User: Which surface does this minibinder cover on its target, an archaeal transcription factor subunit of the NFYB/HAP3 family?

Target: MAQERFLSLNAMEKIMKQVGALRVAENAKEALAEVLEERAKEISLEAKKYAEHAGRRTVTADDIKLAVKQ

Starting binder: SLLIRIELLAVKEAIKEDIPGDKEIERLAEEALRYFEEGNLEESAKTLDKLADALDRKNEEVNSPRVSFIMAATAAAASDVQEAIENS

Modelled complex:
């Protein structure tokens, strides 16, 4: 997995303000991004295994549906 | 719930950043959020399925880890919406 962030901290700030926050601490933006990214990363890694098992480099929606179900 | 709303907003923002200018994908993400905010969980879930299919077609073109991430985040949100339907 790349070490880059998938959900930008600017996006996290926008989201928190849309749901009612007045000010957003930097560590709150980081924590929200980590929470949201963790589950998607787990799903992505599992789906990648399904694609690799099928001899593909491209993850498909079906791989992801299998990963969400188990 | 607040978590699902945040998940849908996160999908929408990631699409804007990583797939800018794809009007169909942007519209589907906005529509799924709007249905959720209106309390129409079943239509939100259906819209998320359409979004997942559109993202799949996009990723066939671009084969991008960032699009794959958005697909996974969309599936996570859809799973949470389906769970909310079952628990309501």
């Amino acid at each position: 997995m790349a070490q880059e962030r998938f959900l930008s901290l600017n996006a996290m700030e926008k989201i928190m303000k849309q749901v009612g926050a007045l000010r957003v601490a930097e560590n709150a933006k980081e924590a929200l991004a980590e929470v949201l990214e963790e589950r998607a990363k787990e799903i992505s890694l599992e789906a990648k295994k399904y694609a690799e098992h099928a001899g593909r480099r491209t993850v498909t929606a079906d791989d992801i549906k299998l990963a969400v179900k188990q | 719930s607040l978590l699902i709303r945040i998940e849908l907003l996160a999908v929408k923002e990631a699409i804007k950043e990583d797939i800018p200018g794809d009007k169909e994908i942007e519209r589907l993400a906005e529509e799924a959020l709007r249905y959720f905010e209106e309390g129409n969980l079943e239509e939100s879930a259906k819209t998320l399925d359409k979004l997942a299919d559109a993202l799949d077609r996009k990723n066939e073109e671009v084969n991008s880890p960032r699009v794959s991430f958005i697909m996974a985040a969309t599936a996570a949100a859809a799973s949470d919406v389906q769970e909310a339907i079952e628990n309501s």

Model: It covers a mostly helical, hydrophobic surface with charged residues alongside. Binder helix 1 lies against target Ile15, Leu32 and Leu36, helix 3 reaches target Thr60 and Ala61, and helix 4 crosses target Phe6, Leu7, Arg39, Ala40, Ile43 and Ile64. All structures and outcomes here are computed predictions rather than measurements. Each mutant is compared with the parent sequence, meaning the best design up to that point.

User: What does Ser79Met do in binder helix 4?

Model: It underperforms in silico. Serine only grazes target Arg39 and Val68, whereas methionine settles against Val68. Binder Asp49 gains a salt bridge to target Lys65, but packing against target Leu36, Ile43 and Thr60 is lost elsewhere, which may outweigh the gains.

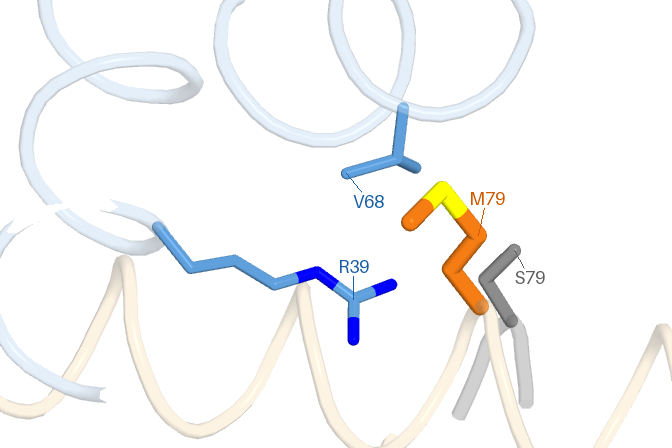
Ser79Met beside target Arg39 and Val68, with the old side chain gray, the new one orange and target residues blue. Throughout, dashed lines are the polar contacts of just the one model drawn; only those that persist from model to model count as bonds in the text.

User: And Ser79Arg?

Model: This mutant outperforms in silico and becomes the parent sequence. Arginine reaches much farther than serine, lying against target Ile43, Val68 and Gln70, forming a salt bridge with Glu46 and hydrogen bonding to the Ala67 backbone. Its long stem and charged tip plausibly suit a hydrophobic patch with an acidic rim. Binder Asp49 and Asp53 also engage target Lys65, although binder Met71 loses its packing.

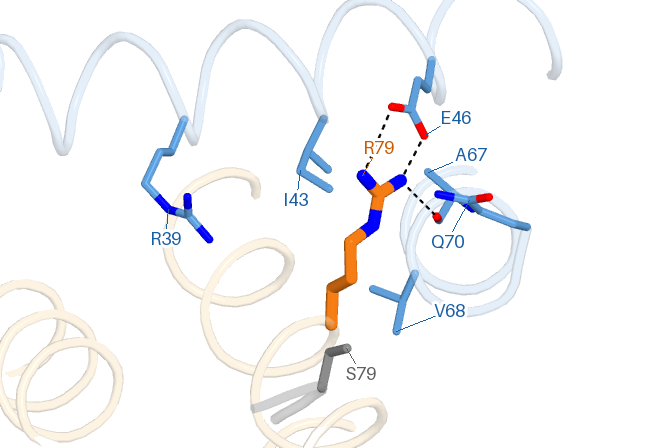
Ser79Arg with target Ile43, Glu46, Ala67, Val68 and Gln70.

User: How does Ala73Leu fare in the same helix?

Model: It ranks level with the parent sequence and is not kept. Alanine hardly meets target Ala40, while leucine reaches target Leu7 and Leu36. Contacts with target Ile64 and Lys65 slip elsewhere, perhaps cancelling the benefit.

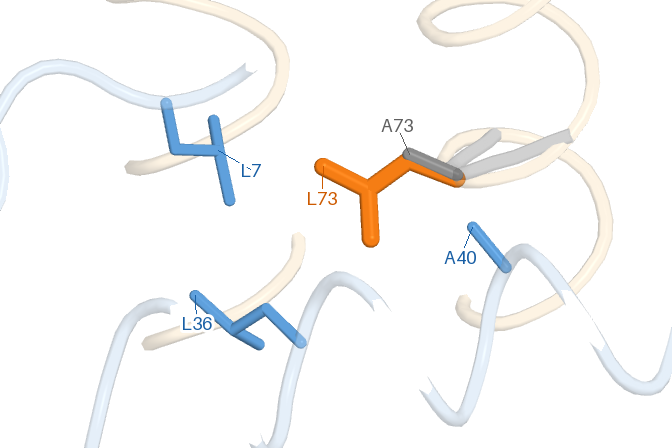
Ala73Leu among target Leu7, Leu36 and Ala40.

User: What about Asp56Leu in helix 3?

Model: It underperforms by a wide margin in silico. Aspartate touches target Thr60 and Ala61 and accepts a hydrogen bond from the Ala61 backbone. Leucine retains only the packing on Ala61, suggesting that a polar group suits this spot better.

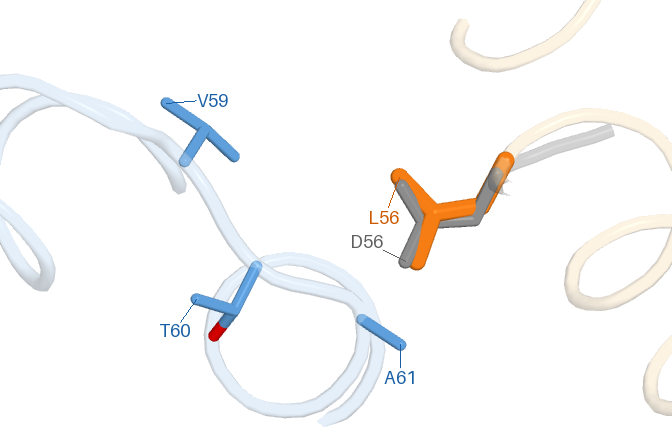
Asp56Leu near target Val59, Thr60 and Ala61.

User: What happens with Arg79Val?

Model: The mutant heavily underperforms in silico. No reliable binding arrangement is predicted, so its contacts are unknown. A short, uncharged valine presumably cannot replace arginine's links to target Glu46 and the Ala67 backbone.

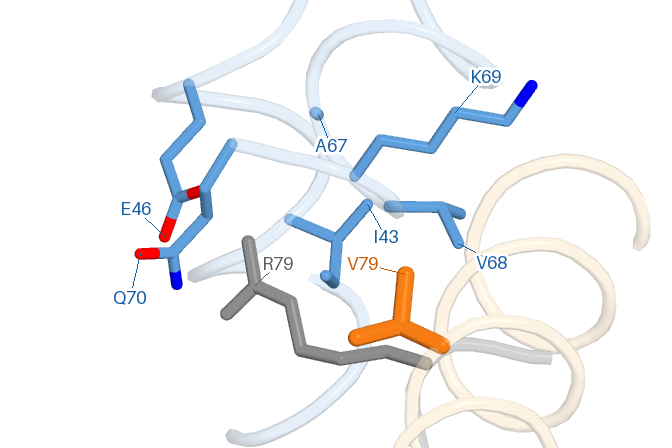
Arg79Val laid onto the parent sequence's pose, with target Ile43, Glu46, Ala67 and Val68.

User: And Ala76Val, a turn back along helix 4?

Model: The ranking hardly moves, so alanine stays. Valine preserves the contact with target Arg39 and adds Ile43, while binder Arg66 loses its hydrogen bond to the backbone of target Phe6. There seems to be room here, but little reward for filling it.

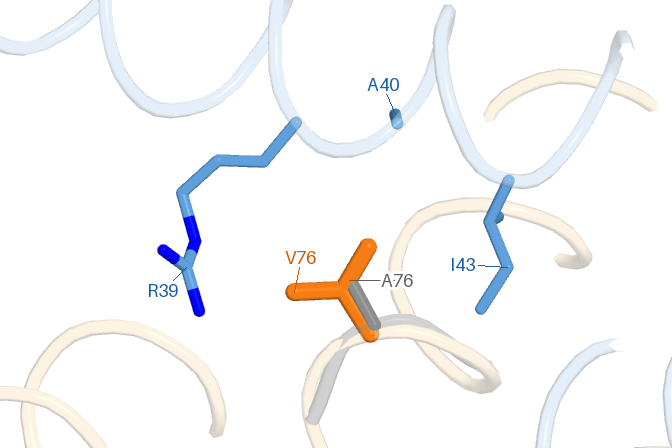
Ala76Val beside target Arg39, Ala40 and Ile43.

User: How does Asp49Ala in helix 3 compare?

Model: In silico, it greatly underperforms. Aspartate rests against target Lys65, which alanine scarcely reaches. Binder Asp56 and Arg79 also lose their hydrogen bonds to the target backbone, though Arg79 gains a salt bridge to target Glu42. A negative charge near that lysine may help seat the binder.

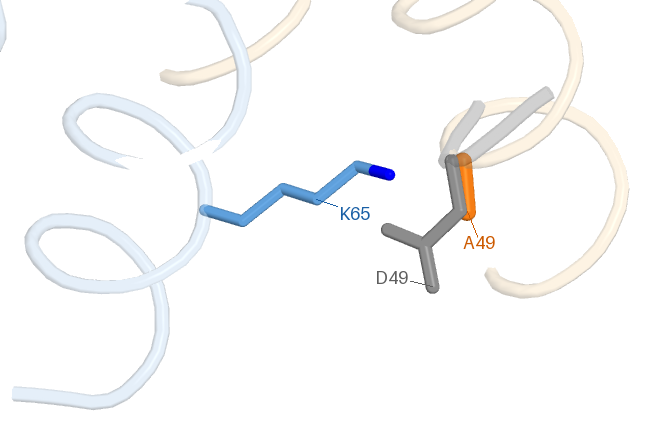
Asp49Ala next to target Lys65.

User: What does Met71Tyr do in helix 4?

Model: It underperforms severely in silico, and the predictions settle on no dependable pose. Methionine only brushes target Thr60, Ala61 and Ile64, so its contacts explain little. Possibly a rigid ring cannot fit where a flexible chain can.

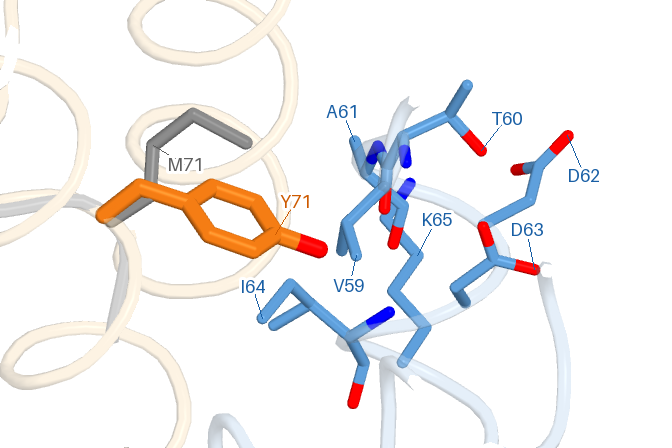
Met71Tyr laid onto the parent sequence's pose, with target residues Val59 through Lys65.

User: And Ala75Val, one turn along?

Model: This substitution also underperforms by a large margin in silico. Alanine sits against target Ile64, while the valine mutant cannot be placed with confidence. The space may be too tight for a branched side chain, and valine is also less favorable in helices.

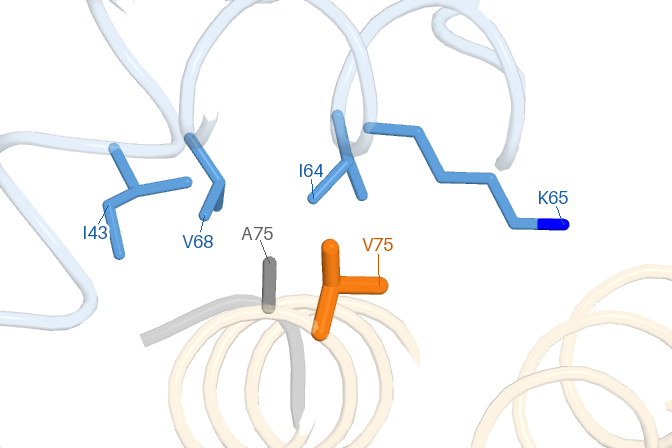
Ala75Val with target Ile43, Ile64, Lys65 and Val68.

User: What about Ala52Ile in helix 3?

Model: It outperforms by a large margin in silico and joins Arg79 in the parent sequence. Alanine falls almost short of target Ala61 and Lys65, whereas isoleucine nestles against both and against Ile64, probably filling a hydrophobic gap. Binder Asp49 gains a salt bridge to target Lys65. Binder Asp56 loses its hydrogen bond to target Ala61, so that bond appears dispensable in this setting.

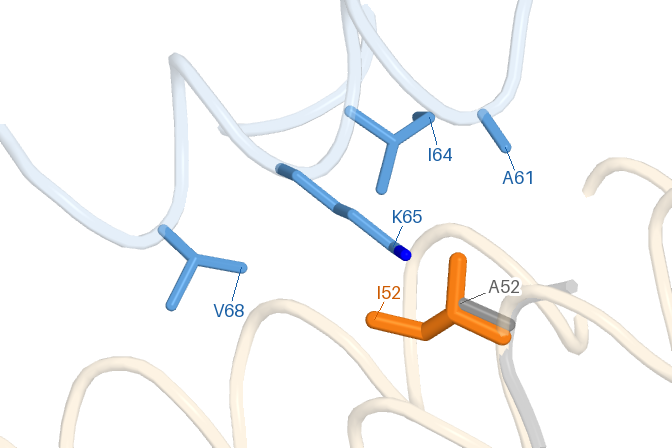
Ala52Ile among target Ala61, Ile64, Lys65 and Val68.

User: How does Ala76Lys fare?

Model: It underperforms the parent sequence in silico. Lysine keeps alanine's contact with target Arg39 and adds Ile43, but brings a positive charge close to that arginine. Valine reaches the same residues without penalty, so repulsion is the likely cause.

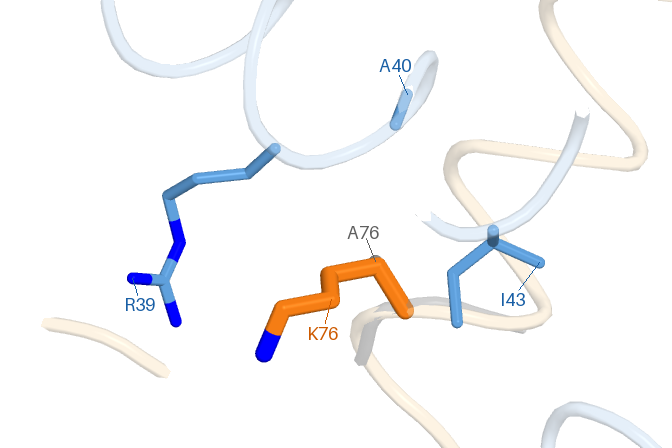
Ala76Lys beside target Arg39, Ala40 and Ile43.

User: What happens with Ala72Asp in helix 4?

Model: The mutant sharply underperforms in silico and has no trustworthy predicted pose. Alanine lies against target Ala40 and Ile43. Burying a carboxylate on that nonpolar surface would probably strip away its water without supplying a partner.

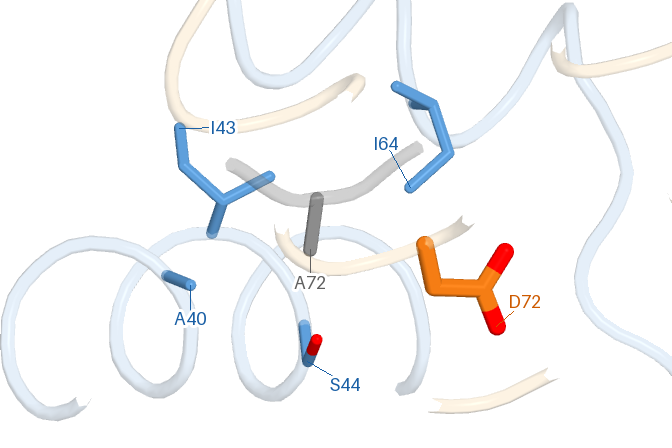
Ala72Asp laid onto the parent sequence's pose, with target Ala40, Ile43, Ser44 and Ile64.

User: And Glu83Gln, farther along that helix?

Model: It makes no appreciable difference and is not carried forward. Neither side chain holds a lasting contact with the target, which may be why removing the charge matters so little.

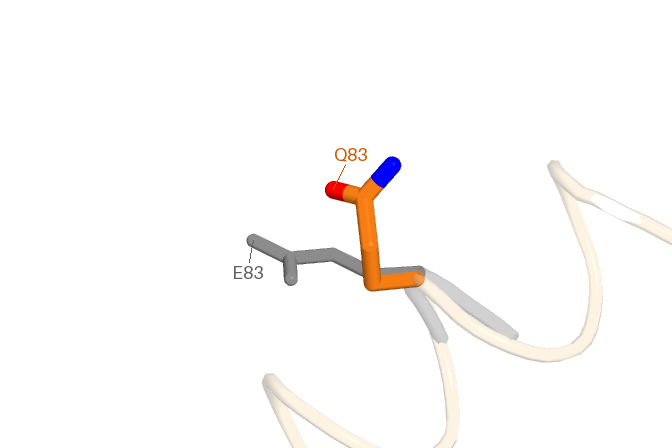
Glu83Gln, with no target residue close enough to draw.

User: What does Ile52Tyr do?

Model: In silico, the mutant underperforms by a long way. Tyrosine still meets target Ala61 and Ile64 but gives up isoleucine's contact with Lys65, and binder Asp49 loses its salt bridge to that lysine. Binder Arg79 also comes near the like charge of target Arg39. The bulky ring may shift how the helices sit.

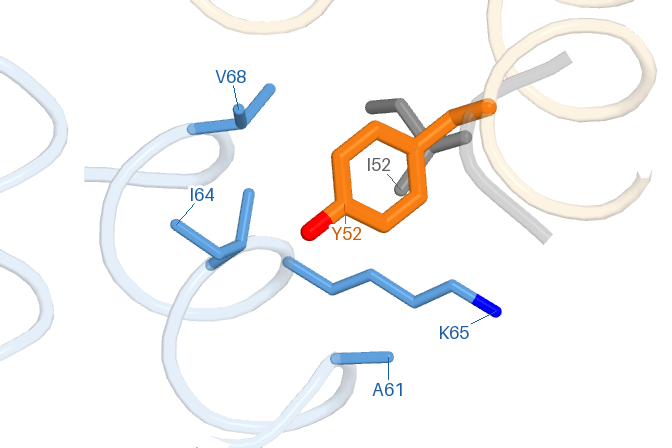
Ile52Tyr among target Ala61, Ile64, Lys65 and Val68.

User: How about Arg5Thr in helix 1?

Model: It roughly ties with the parent sequence, which stays. Arginine skims target Gln18 and Val19, and threonine skims only Val19, so little seems to be at stake.

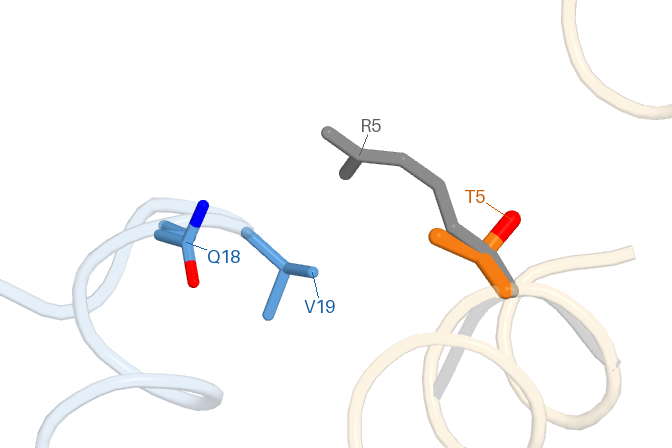
Arg5Thr near target Gln18 and Val19.

User: And Asp80Lys in helix 4?

Model: This charge reversal underperforms in silico. Aspartate forms a salt bridge with target Arg39, while lysine finds no stable partner. Binder Glu7 loses its own bridge to that arginine too, and new backbone hydrogen bonds to target Val59 and Ala61 apparently do not compensate.

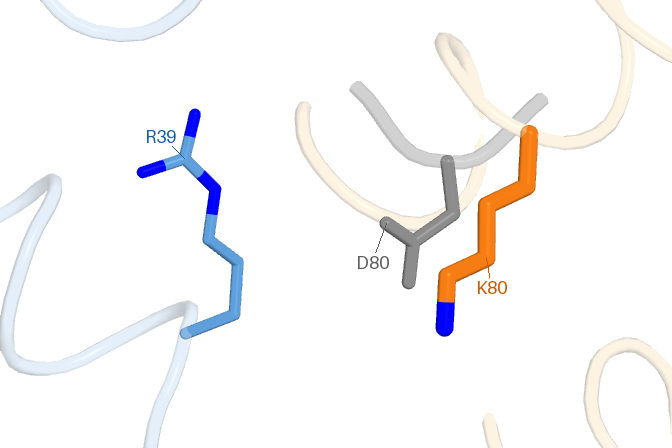
Asp80Lys next to target Arg39.

User: What does Arg5Gln do?

Model: The outcome is essentially unchanged, and arginine remains. Glutamine keeps the faint touch on target Val19 and drops the one on Gln18, consistent with a peripheral position.

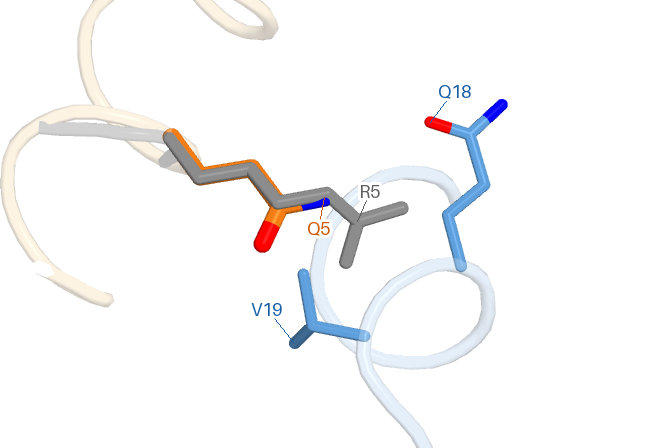
Arg5Gln near target Gln18 and Val19.

User: How does Ala72Phe compare?

Model: It performs on a par with the parent sequence and is not adopted. Phenylalanine retains alanine's contacts with target Ala40 and Ile43 and extends to Ser44 and Ile64, while binder Ile52 loses touch with target Lys65. Tolerance of so large a ring suggests that aspartate's problem here is charge rather than size.

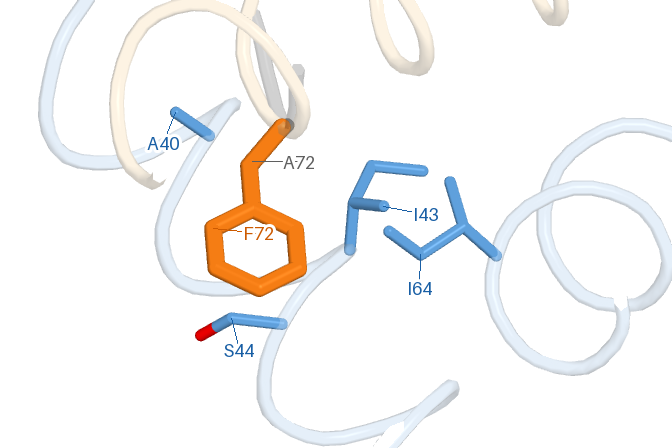
Ala72Phe with target Ala40, Ile43, Ser44 and Ile64.

User: Which design ranks best overall, and what does this target want from a binder?

Model: The design carrying Ser79Arg and Ala52Ile ranks best. It far outperforms the start in silico, and its interface is confidently predicted.

Final binder: SLLIRIELLAVKEAIKEDIPGDKEIERLAEEALRYFEEGNLEESAKTLDKLIDALDRKNEEVNSPRVSFIMAATAAAARDVQEAIENS

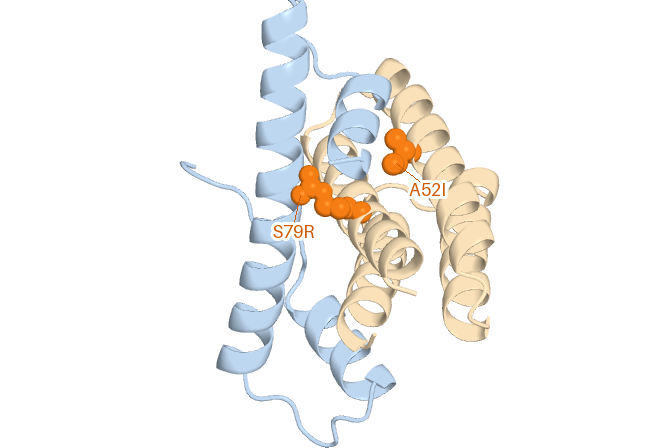
The whole final complex, target pale blue and binder pale orange, with binder Ile52 and Arg79 as orange spheres.

The predictions favor isoleucine at binder position 52, against target Ala61, Ile64 and Lys65, and arginine at 79, crossing target Ile43 and Val68 to reach Glu46. They also favor aspartate at binder positions 49 and 80, facing target Lys65 and Arg39 respectively, and at 56, beside target Ala61. Binder Leu2, Ile6, Leu9 and Phe69 supply further hydrophobic packing, and binder Arg66 hydrogen bonds to the target backbone, though no substitution tests them.

On the binder, the predictions favor keeping position 75 small, 72 nonpolar and 71 as methionine. They disfavor tyrosine at 52 or 71, methionine or valine at 79, a negative charge at 72, and lysine at 76 or 80, near target Arg39. Larger hydrophobic side chains at binder positions 72, 73 and 76 add contacts without improving the ranking, so matching local shape and charge appears to matter more than simply touching more of the target.